We start with a nanobody set against a KTSC domain-containing protein from Sphingomonadaceae.

Here is the target, which may be one domain of that protein: MIDRIGYDDDTGILSISFRDSGKYLYHEVPAVIFEAFCQALSAGTFFNERIKDRFRCVRDPERRRFGPNA

And here is the starting binder: EVQLVESGGGLVQPGRSLTLSCAASGFSIINKVMGWYRQAPGKQRELVAAIKGTRTKYADSVKGRFTISRDNAKNSIYLQMNSLRPEDTALYYCAIRGLYRLSSSRYEWRIYWGQGTQVTVSS

Computed backbone of the complex, before any changes:
């Protein structure tokens, strides 16, 4: 279950935090993919169809939070 | 602050109907992706139905039985659940996605969850 998504359009890094599995960084993700992700009715389905196994991925051992309270 | 308050759960017999309500405060639901999720004991939380504007999506297991709707004036969404089955027994959560721009190039979105309302379908 996806809990949070971060994106930096200068670096193309998409961060995805899963409720049960930690945080993963996806590299070289075009902004158009992030924009489509934001509009998807199911974040989990979009992840499985458009993100998973389609971009280079590393696990982030330290969780970072971005938001109004960061 | 974002708050979501679910109501309308209960114990019902198979084949009956329930309507769940989710009242949002601290933001407008207009143009947001909102949805209903459920979690049965020992299972992962799963999407039941989602809505944005006129677009809707349903889990295959509820298509034709459940209907998501919204009322912008009441800042609320609803889930009409018809022909309930024991397999629909779960804690039902309302959820919304909020998007924040953190800087000129950095963005974050988060799923905000309600506290849940229990639906139990049993004879």
């Amino acid at each position: 279950m996806i809990d949070r998504i971060g994106y930096d359009d200068d670096t193309g890094i998409l961060s995805i935090s899963f409720r049960d599995s930690g945080k993963y960084l996806y590299h070289e993700v075009p902004a158009v993919i992030f924009e489509a992700f934001c509009q998807a009715l199911s974040a989990g389905t979009f992840f499985n169809e458009r993100i998973k196994d389609r971009f280079r991925c590393v696990r982030d051992p330290e969780r970072r939070r971005f938001g109004p309270n960061a | 602050e974002v708050q979501l308050v679910e109501s309308g759960g209960g114990l019902v017999q198979p084949g009956r109907s329930l309507t769940l309500s989710c009242a949002a405060s601290g933001f407008s639901i207009i143009n947001k992706v909102m949805g209903w999720y459920r979690q049965a004991p020992g299972k992962q939380r799963e999407l039941v139905a989602a809505i944005k504007g006129t677009r809707t999506k349903y889990a295959d297991s509820v298509k034709g039985r459940f209907t998501i709707s919204r009322d912008n004036a009441k800042n609320s969404i609803y889930l009409q659940m018809n022909s309930l089955r024991p397999e629909d027994t779960a804690l039902y959560y309302c959820a919304i996605r909020g998007l924040y721009r953190l800087s000129s190039s950095r963005y974050e979105w988060r799923i905000y969850w309600g506290q849940g309302t229990q639906v139990t379908v049993s004879s």

Numbering is sequential along each chain, without an antibody scheme. Every structure and binding outcome we discuss is a computer prediction, not a measurement.

The binder's CDR3 runs alongside a target strand, with S105, Y107, W109 and I111 making backbone hydrogen bonds to target D9, Y7, I5 and D3, respectively. Binder L99 rests on the target helix carrying F34 and C38. CDR1 and CDR2 gather around target L41, while the framework covers target M1.

## Variant 1: R97M and R110Q

Binder R97 hydrogen-bonds to the backbone of target A40, and binder R110 lies against target R4, another positive charge. Replacing both is expected to reduce affinity. The new complex cannot be placed reliably. Methionine cannot make arginine's side-chain hydrogen bond, which may matter, but we cannot separate the edits.

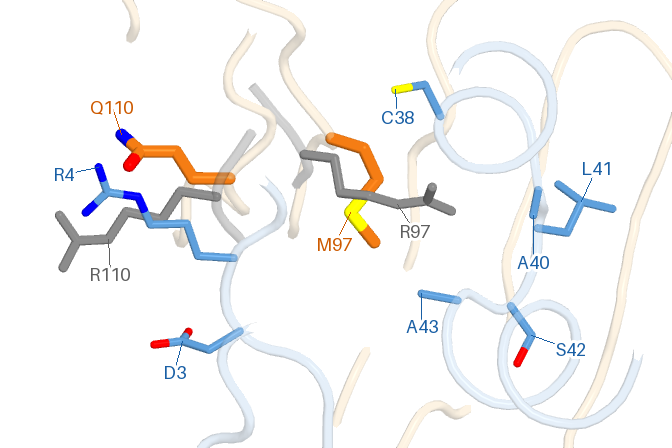
R97M and R110Q near target A40 and R4, with old side chains gray, new ones orange and target residues blue. Throughout, dashed lines are the polar contacts of just the one model drawn; the text follows the consensus of the predictions, so the two can differ.

## Variant 2: I111V

Binder I111 pairs its backbone with target D3. With valine, predicted affinity is about the same, so we keep the start. The backbone bond survives and valine touches D3, suggesting that isoleucine's extra carbon adds little.

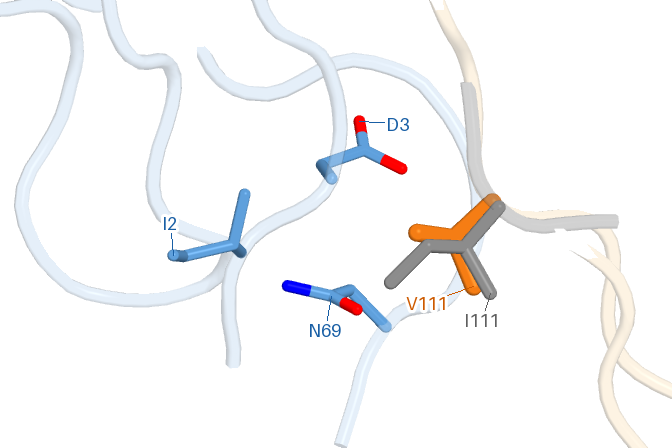
I111V beside target I2 and D3.

## Variant 3: A50H and R106V

Binder A50 sits against target L41, and binder R106 against target D8. This variant is a far poorer predicted binder. Its position is too uncertain to read contacts from. Histidine may crowd L41, though losing the arginine could also contribute.

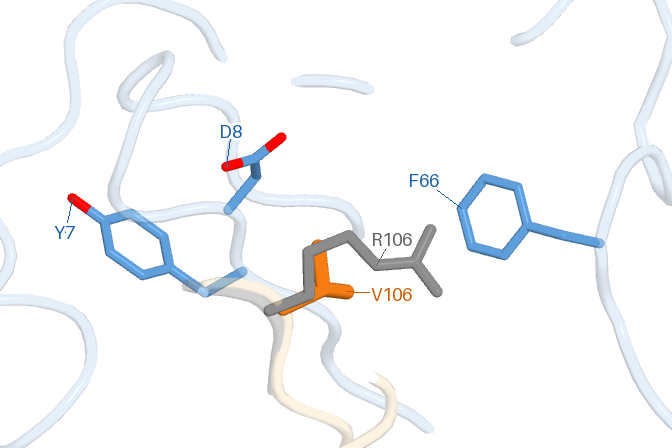
R106V with target Y7, D8 and F66.

## Variant 4: K52T and S105Y

Both original side chains make hydrogen bonds: binder K52 to target Q39, and binder S105 to target D8 and D10. Together the edits are expected to hurt. Disrupting those bonds is a possible cause, but without a dependable structure or separate edits we cannot say.

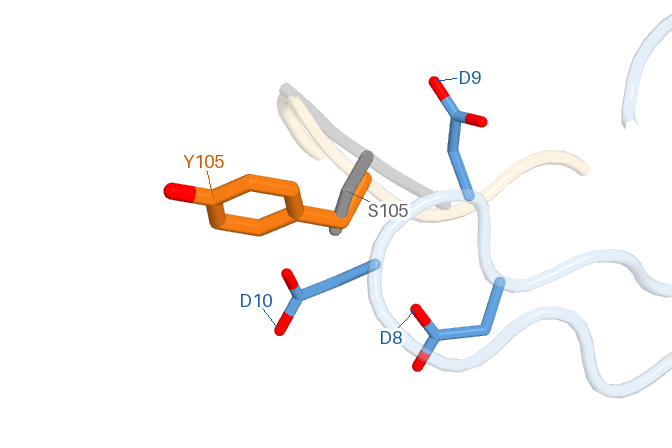
S105Y beside target D8, D9 and D10.

## Variant 5: W109F

Binder W109 pairs its backbone with target I5 and presses against target I5, C38 and A43. Phenylalanine leaves predicted affinity essentially unchanged. It keeps the I5 and C38 contacts and trades A43 for target F34, so the two rings seem roughly interchangeable.

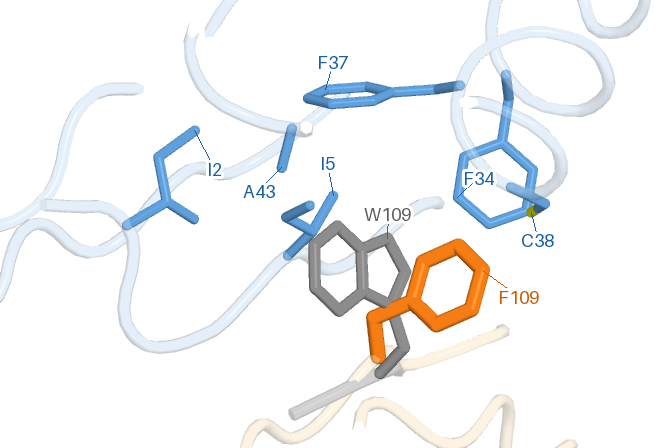
W109F among target I5, F34, C38 and A43.

## Variant 6: Y100M

Binder Y100, in CDR3, has no consistent partner on the target. Changing it to methionine is expected neither to help nor to hurt. Methionine finds no partner either, which probably explains the indifference.

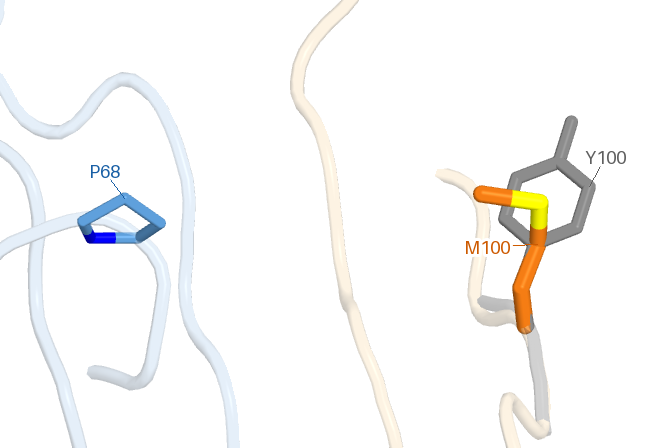
Y100M shown with target P68.

## Variant 7: K57F and W109F

Binder K57, in CDR2, touches target L41 and S42, while binder W109 meets target I5, C38 and A43. With phenylalanine at both, predicted affinity holds level, and the start remains the running best. F57 retains L41, and F109 retains I5 and C38. The contacts with S42 and A43 appear dispensable in this combination.

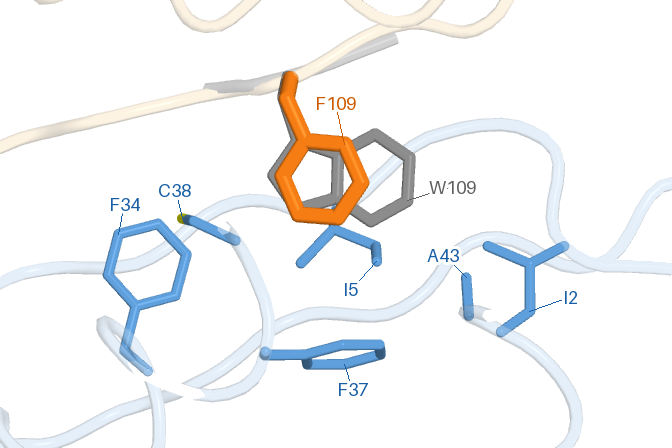
W109F with target I5, C38 and A43.

## Variant 8: W109A

Now binder W109, whose ring lies among target I5, C38 and A43, is cut back to alanine. Predicted affinity is far higher, and this becomes the running best. Only the backbone pairing with I5 remains, so the contacts alone do not explain the gain. Perhaps both tryptophan and phenylalanine crowd the space between the target's strand and helix, whereas a methyl group lets the backbones pair comfortably.

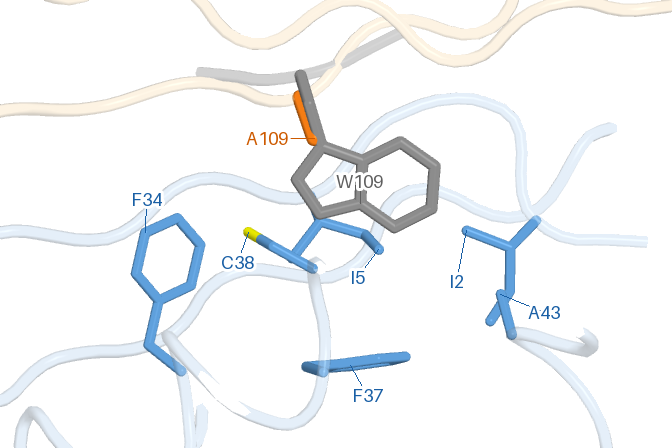
W109A facing target I5, C38 and A43.

## Variant 9: R110Y

Carrying A109 forward, we turn to binder R110, which lies against the like-charged target R4. Tyrosine is expected to reduce affinity sharply. It still touches R4 and removes the apparent repulsion, so the contacts give no clear reason. Arginines can stack on one another, and nearby target D3 may favor a positive charge.

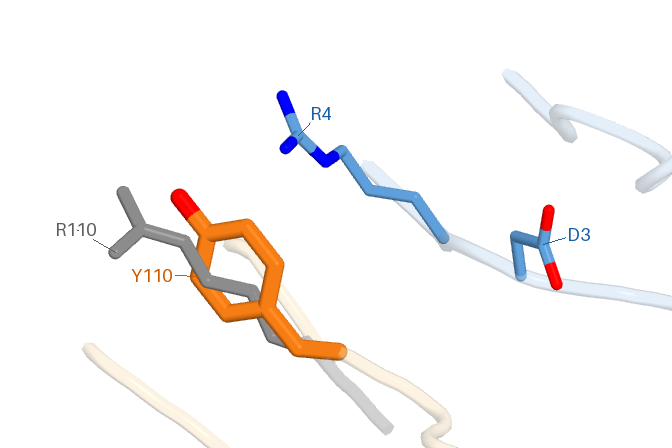
R110Y beside target D3 and R4.

## Variant 10: K52L

In CDR2, binder K52 donates a hydrogen bond to target Q39. Leucine gives a better predicted binder and joins A109 in the running best. It rests against Q39 without that bond. A nonpolar side chain plausibly suits the neighborhood of target L41, and it costs less to remove from water than lysine does. The earlier threonine may have been too short or polar, or that loss may have come from S105Y.

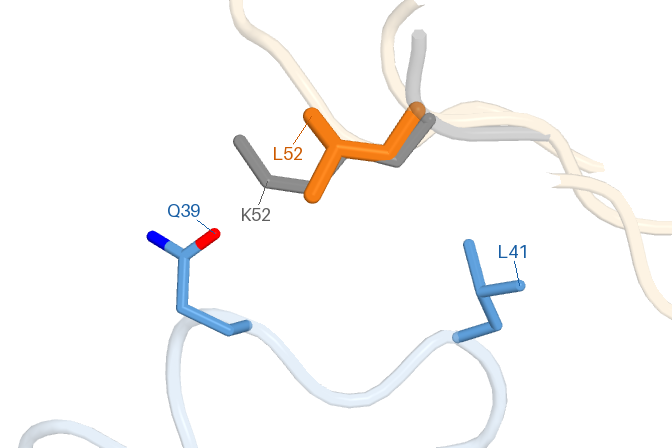
K52L near target Q39 and L41.

## Variant 11: S105H

Binder S105 hydrogen-bonds to target D8 and D10 and pairs its backbone with target D9. Histidine makes no real difference to predicted affinity, so serine stays. H105 keeps the backbone pairing, adds a hydrogen bond to D9 and touches D10, while binder W113 gains a bond to target D3. The new interactions may simply offset those lost.

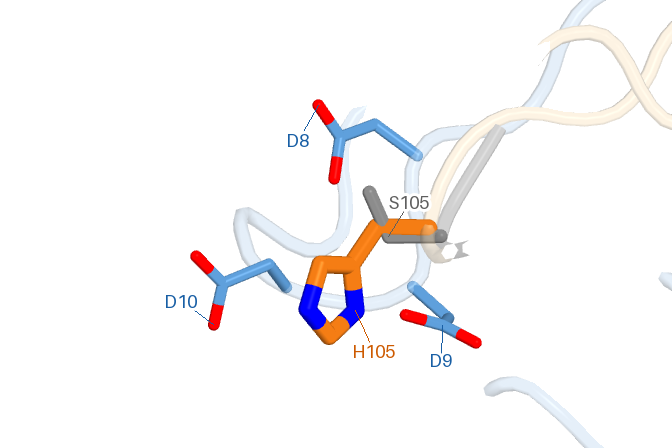
S105H alongside target D8, D9 and D10.

## Variant 12: R106N

Binder R106 lies along target D8. With asparagine, predicted affinity is lower. The contact with D8 persists, so the likely loss is arginine's reach or its positive charge beside this acidic stretch.

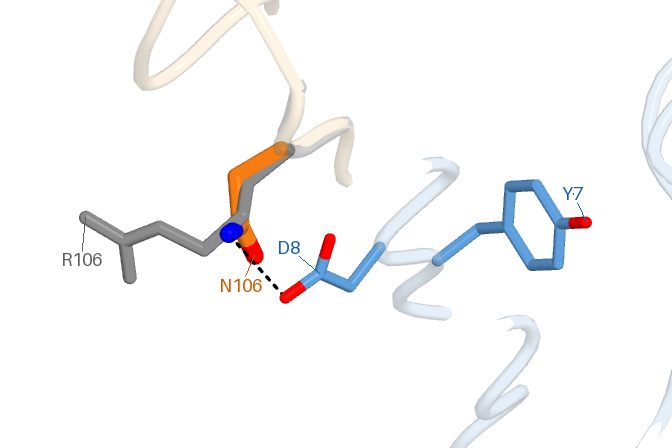
R106N next to target Y7 and D8.

## Variant 13: I51Y

Binder I51, in CDR2, only grazes target L41. Tyrosine here is expected to hurt greatly. It makes no lasting target contact, yet the interface shifts. Binder V33 loses target L41, binder R55 loses its bond to target Q39, and binder Y37 leaves target M1 as it and binder L47 pick up L41. The bulky ring probably disturbs the nanobody's own packing and displaces its binding surface.

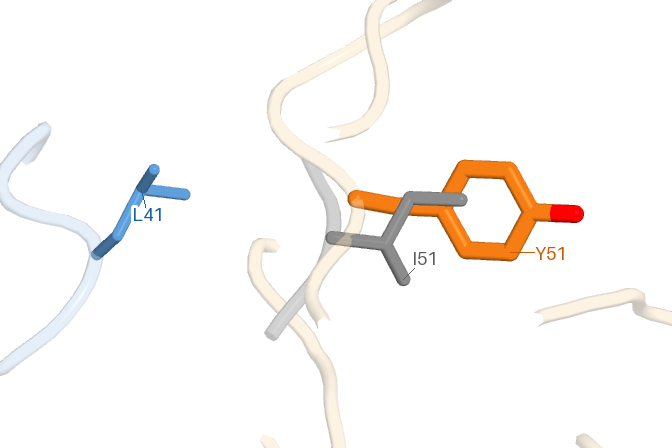
I51Y shown with target L41.

## Variant 14: G98I and I111Y

Both edits fall in CDR3. Binder G98 has no regular target contact, while binder I111 now touches target I2 and D3 and pairs with the D3 backbone. The combination is expected to enhance affinity, and both edits enter the running best. Y111 keeps D3 and reaches target A43, I98 stays off the target, and binder R97 gains a hydrogen bond to the backbone of target F37. Tyrosine may cover more surface, or replacing glycine may steady the loop, but neither edit can take the credit alone.

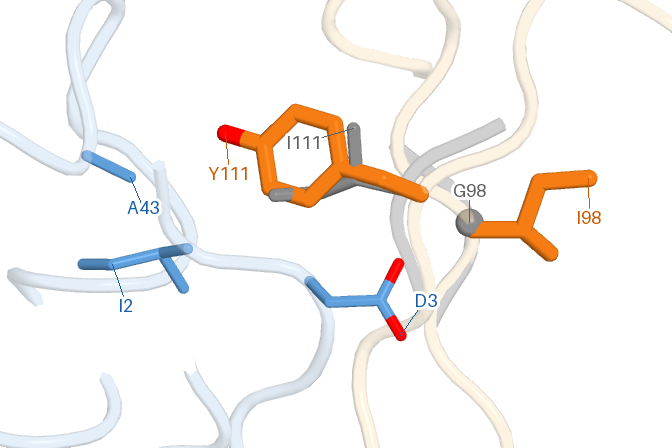
G98I and I111Y with target I2, D3 and A43.

## Variant 15: S105A

Alanine removes the hydroxyl through which binder S105 bonds to target D8 and D10. Predicted affinity stays about where it was, and we keep serine. A105 still touches D10 and pairs with target D9. Together with the histidine result, this suggests that the backbone matters more here than the side chain.

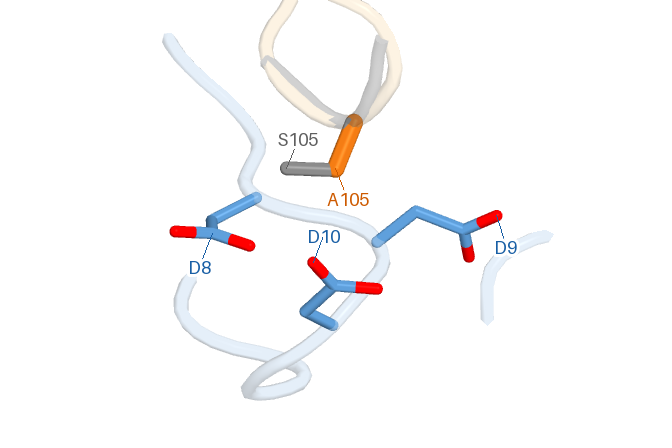
S105A by target D8, D9 and D10.

## Variant 16: I51N

We return to binder I51, at the fringe of target L41. Asparagine gives a comparable predicted binder and is not carried forward. It still brushes L41, although binder L52 loses target Q39 and binder R97 loses its bond to target F37. Set beside tyrosine, this suggests that the position tolerates polarity better than bulk.

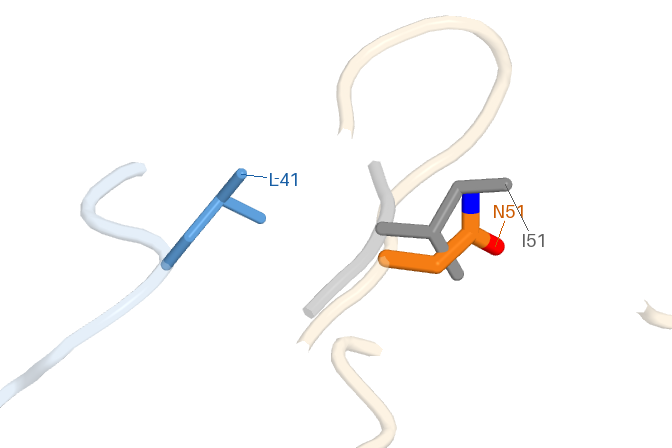
I51N shown with target L41.

## Variant 17: R106Y and Y111E

Binder R106 contacts target D8, and binder Y111 contacts target D3 and A43. Changing both has little net effect on predicted affinity, so the running best stands. Y106 spreads across target G6, Y7 and D8, while E111 keeps D3 but loses A43. Elsewhere, binder V33 gains target Q39, and binder R97 loses its bond to target F37 and leans on target C38, which binder L99 releases. A gain at one edited position could be hiding a loss at the other.

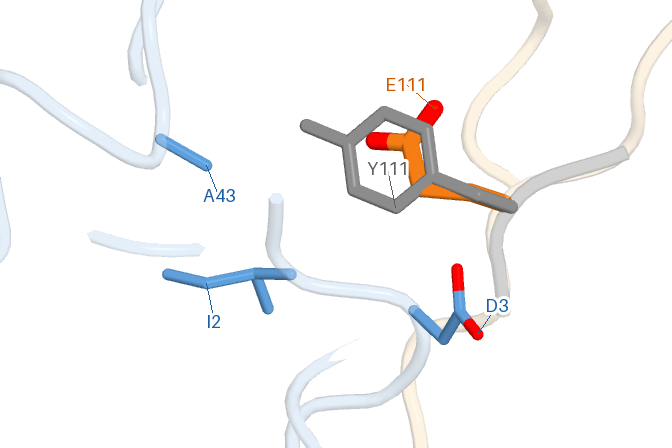
Y111E near target I2, D3 and A43.

## What this target wants

The best design overall carries K52L, G98I, W109A and I111Y, and its predicted affinity is far higher than that of the start.

Here is its sequence: EVQLVESGGGLVQPGRSLTLSCAASGFSIINKVMGWYRQAPGKQRELVAAILGTRTKYADSVKGRFTISRDNAKNSIYLQMNSLRPEDTALYYCAIRILYRLSSSRYEARYYWGQGTQVTVSS

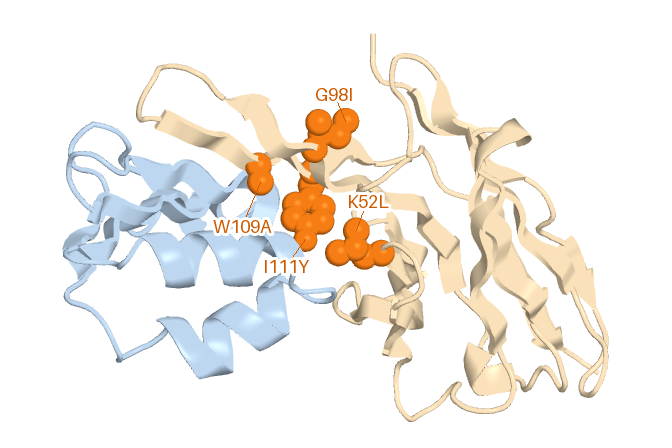
The whole final complex, with the target pale blue, the binder pale orange and side chains that differ from the start as orange spheres.

The predictions favor a CDR3 that pairs its backbone with the target strand through binder positions 105, 107, 109 and 111. The clearest preference is for a small side chain at 109, where alanine far outperforms both aromatics despite touching less. Position 105 accepts serine, alanine or histidine. Position 111 also appears tolerant, with tyrosine favored in combination with I98.

Around target Q39 and L41, the predictions favor leucine over lysine at binder position 52. They also support keeping binder A50 small and retaining binder R97, which bonds to the backbone of target F37, C38 and A40, although both lessons rest on paired edits. The binder's L99 and Y107 cover target F34, its E108 forms a salt bridge with target R4, and its framework surrounds target M1, but these binder residues are untested.

Finally, the predictions favor keeping arginine at binder positions 106 and 110, though tyrosine may serve at 106. The substitutions to avoid are asparagine at 106 and, above all, tyrosine at 110 or 51.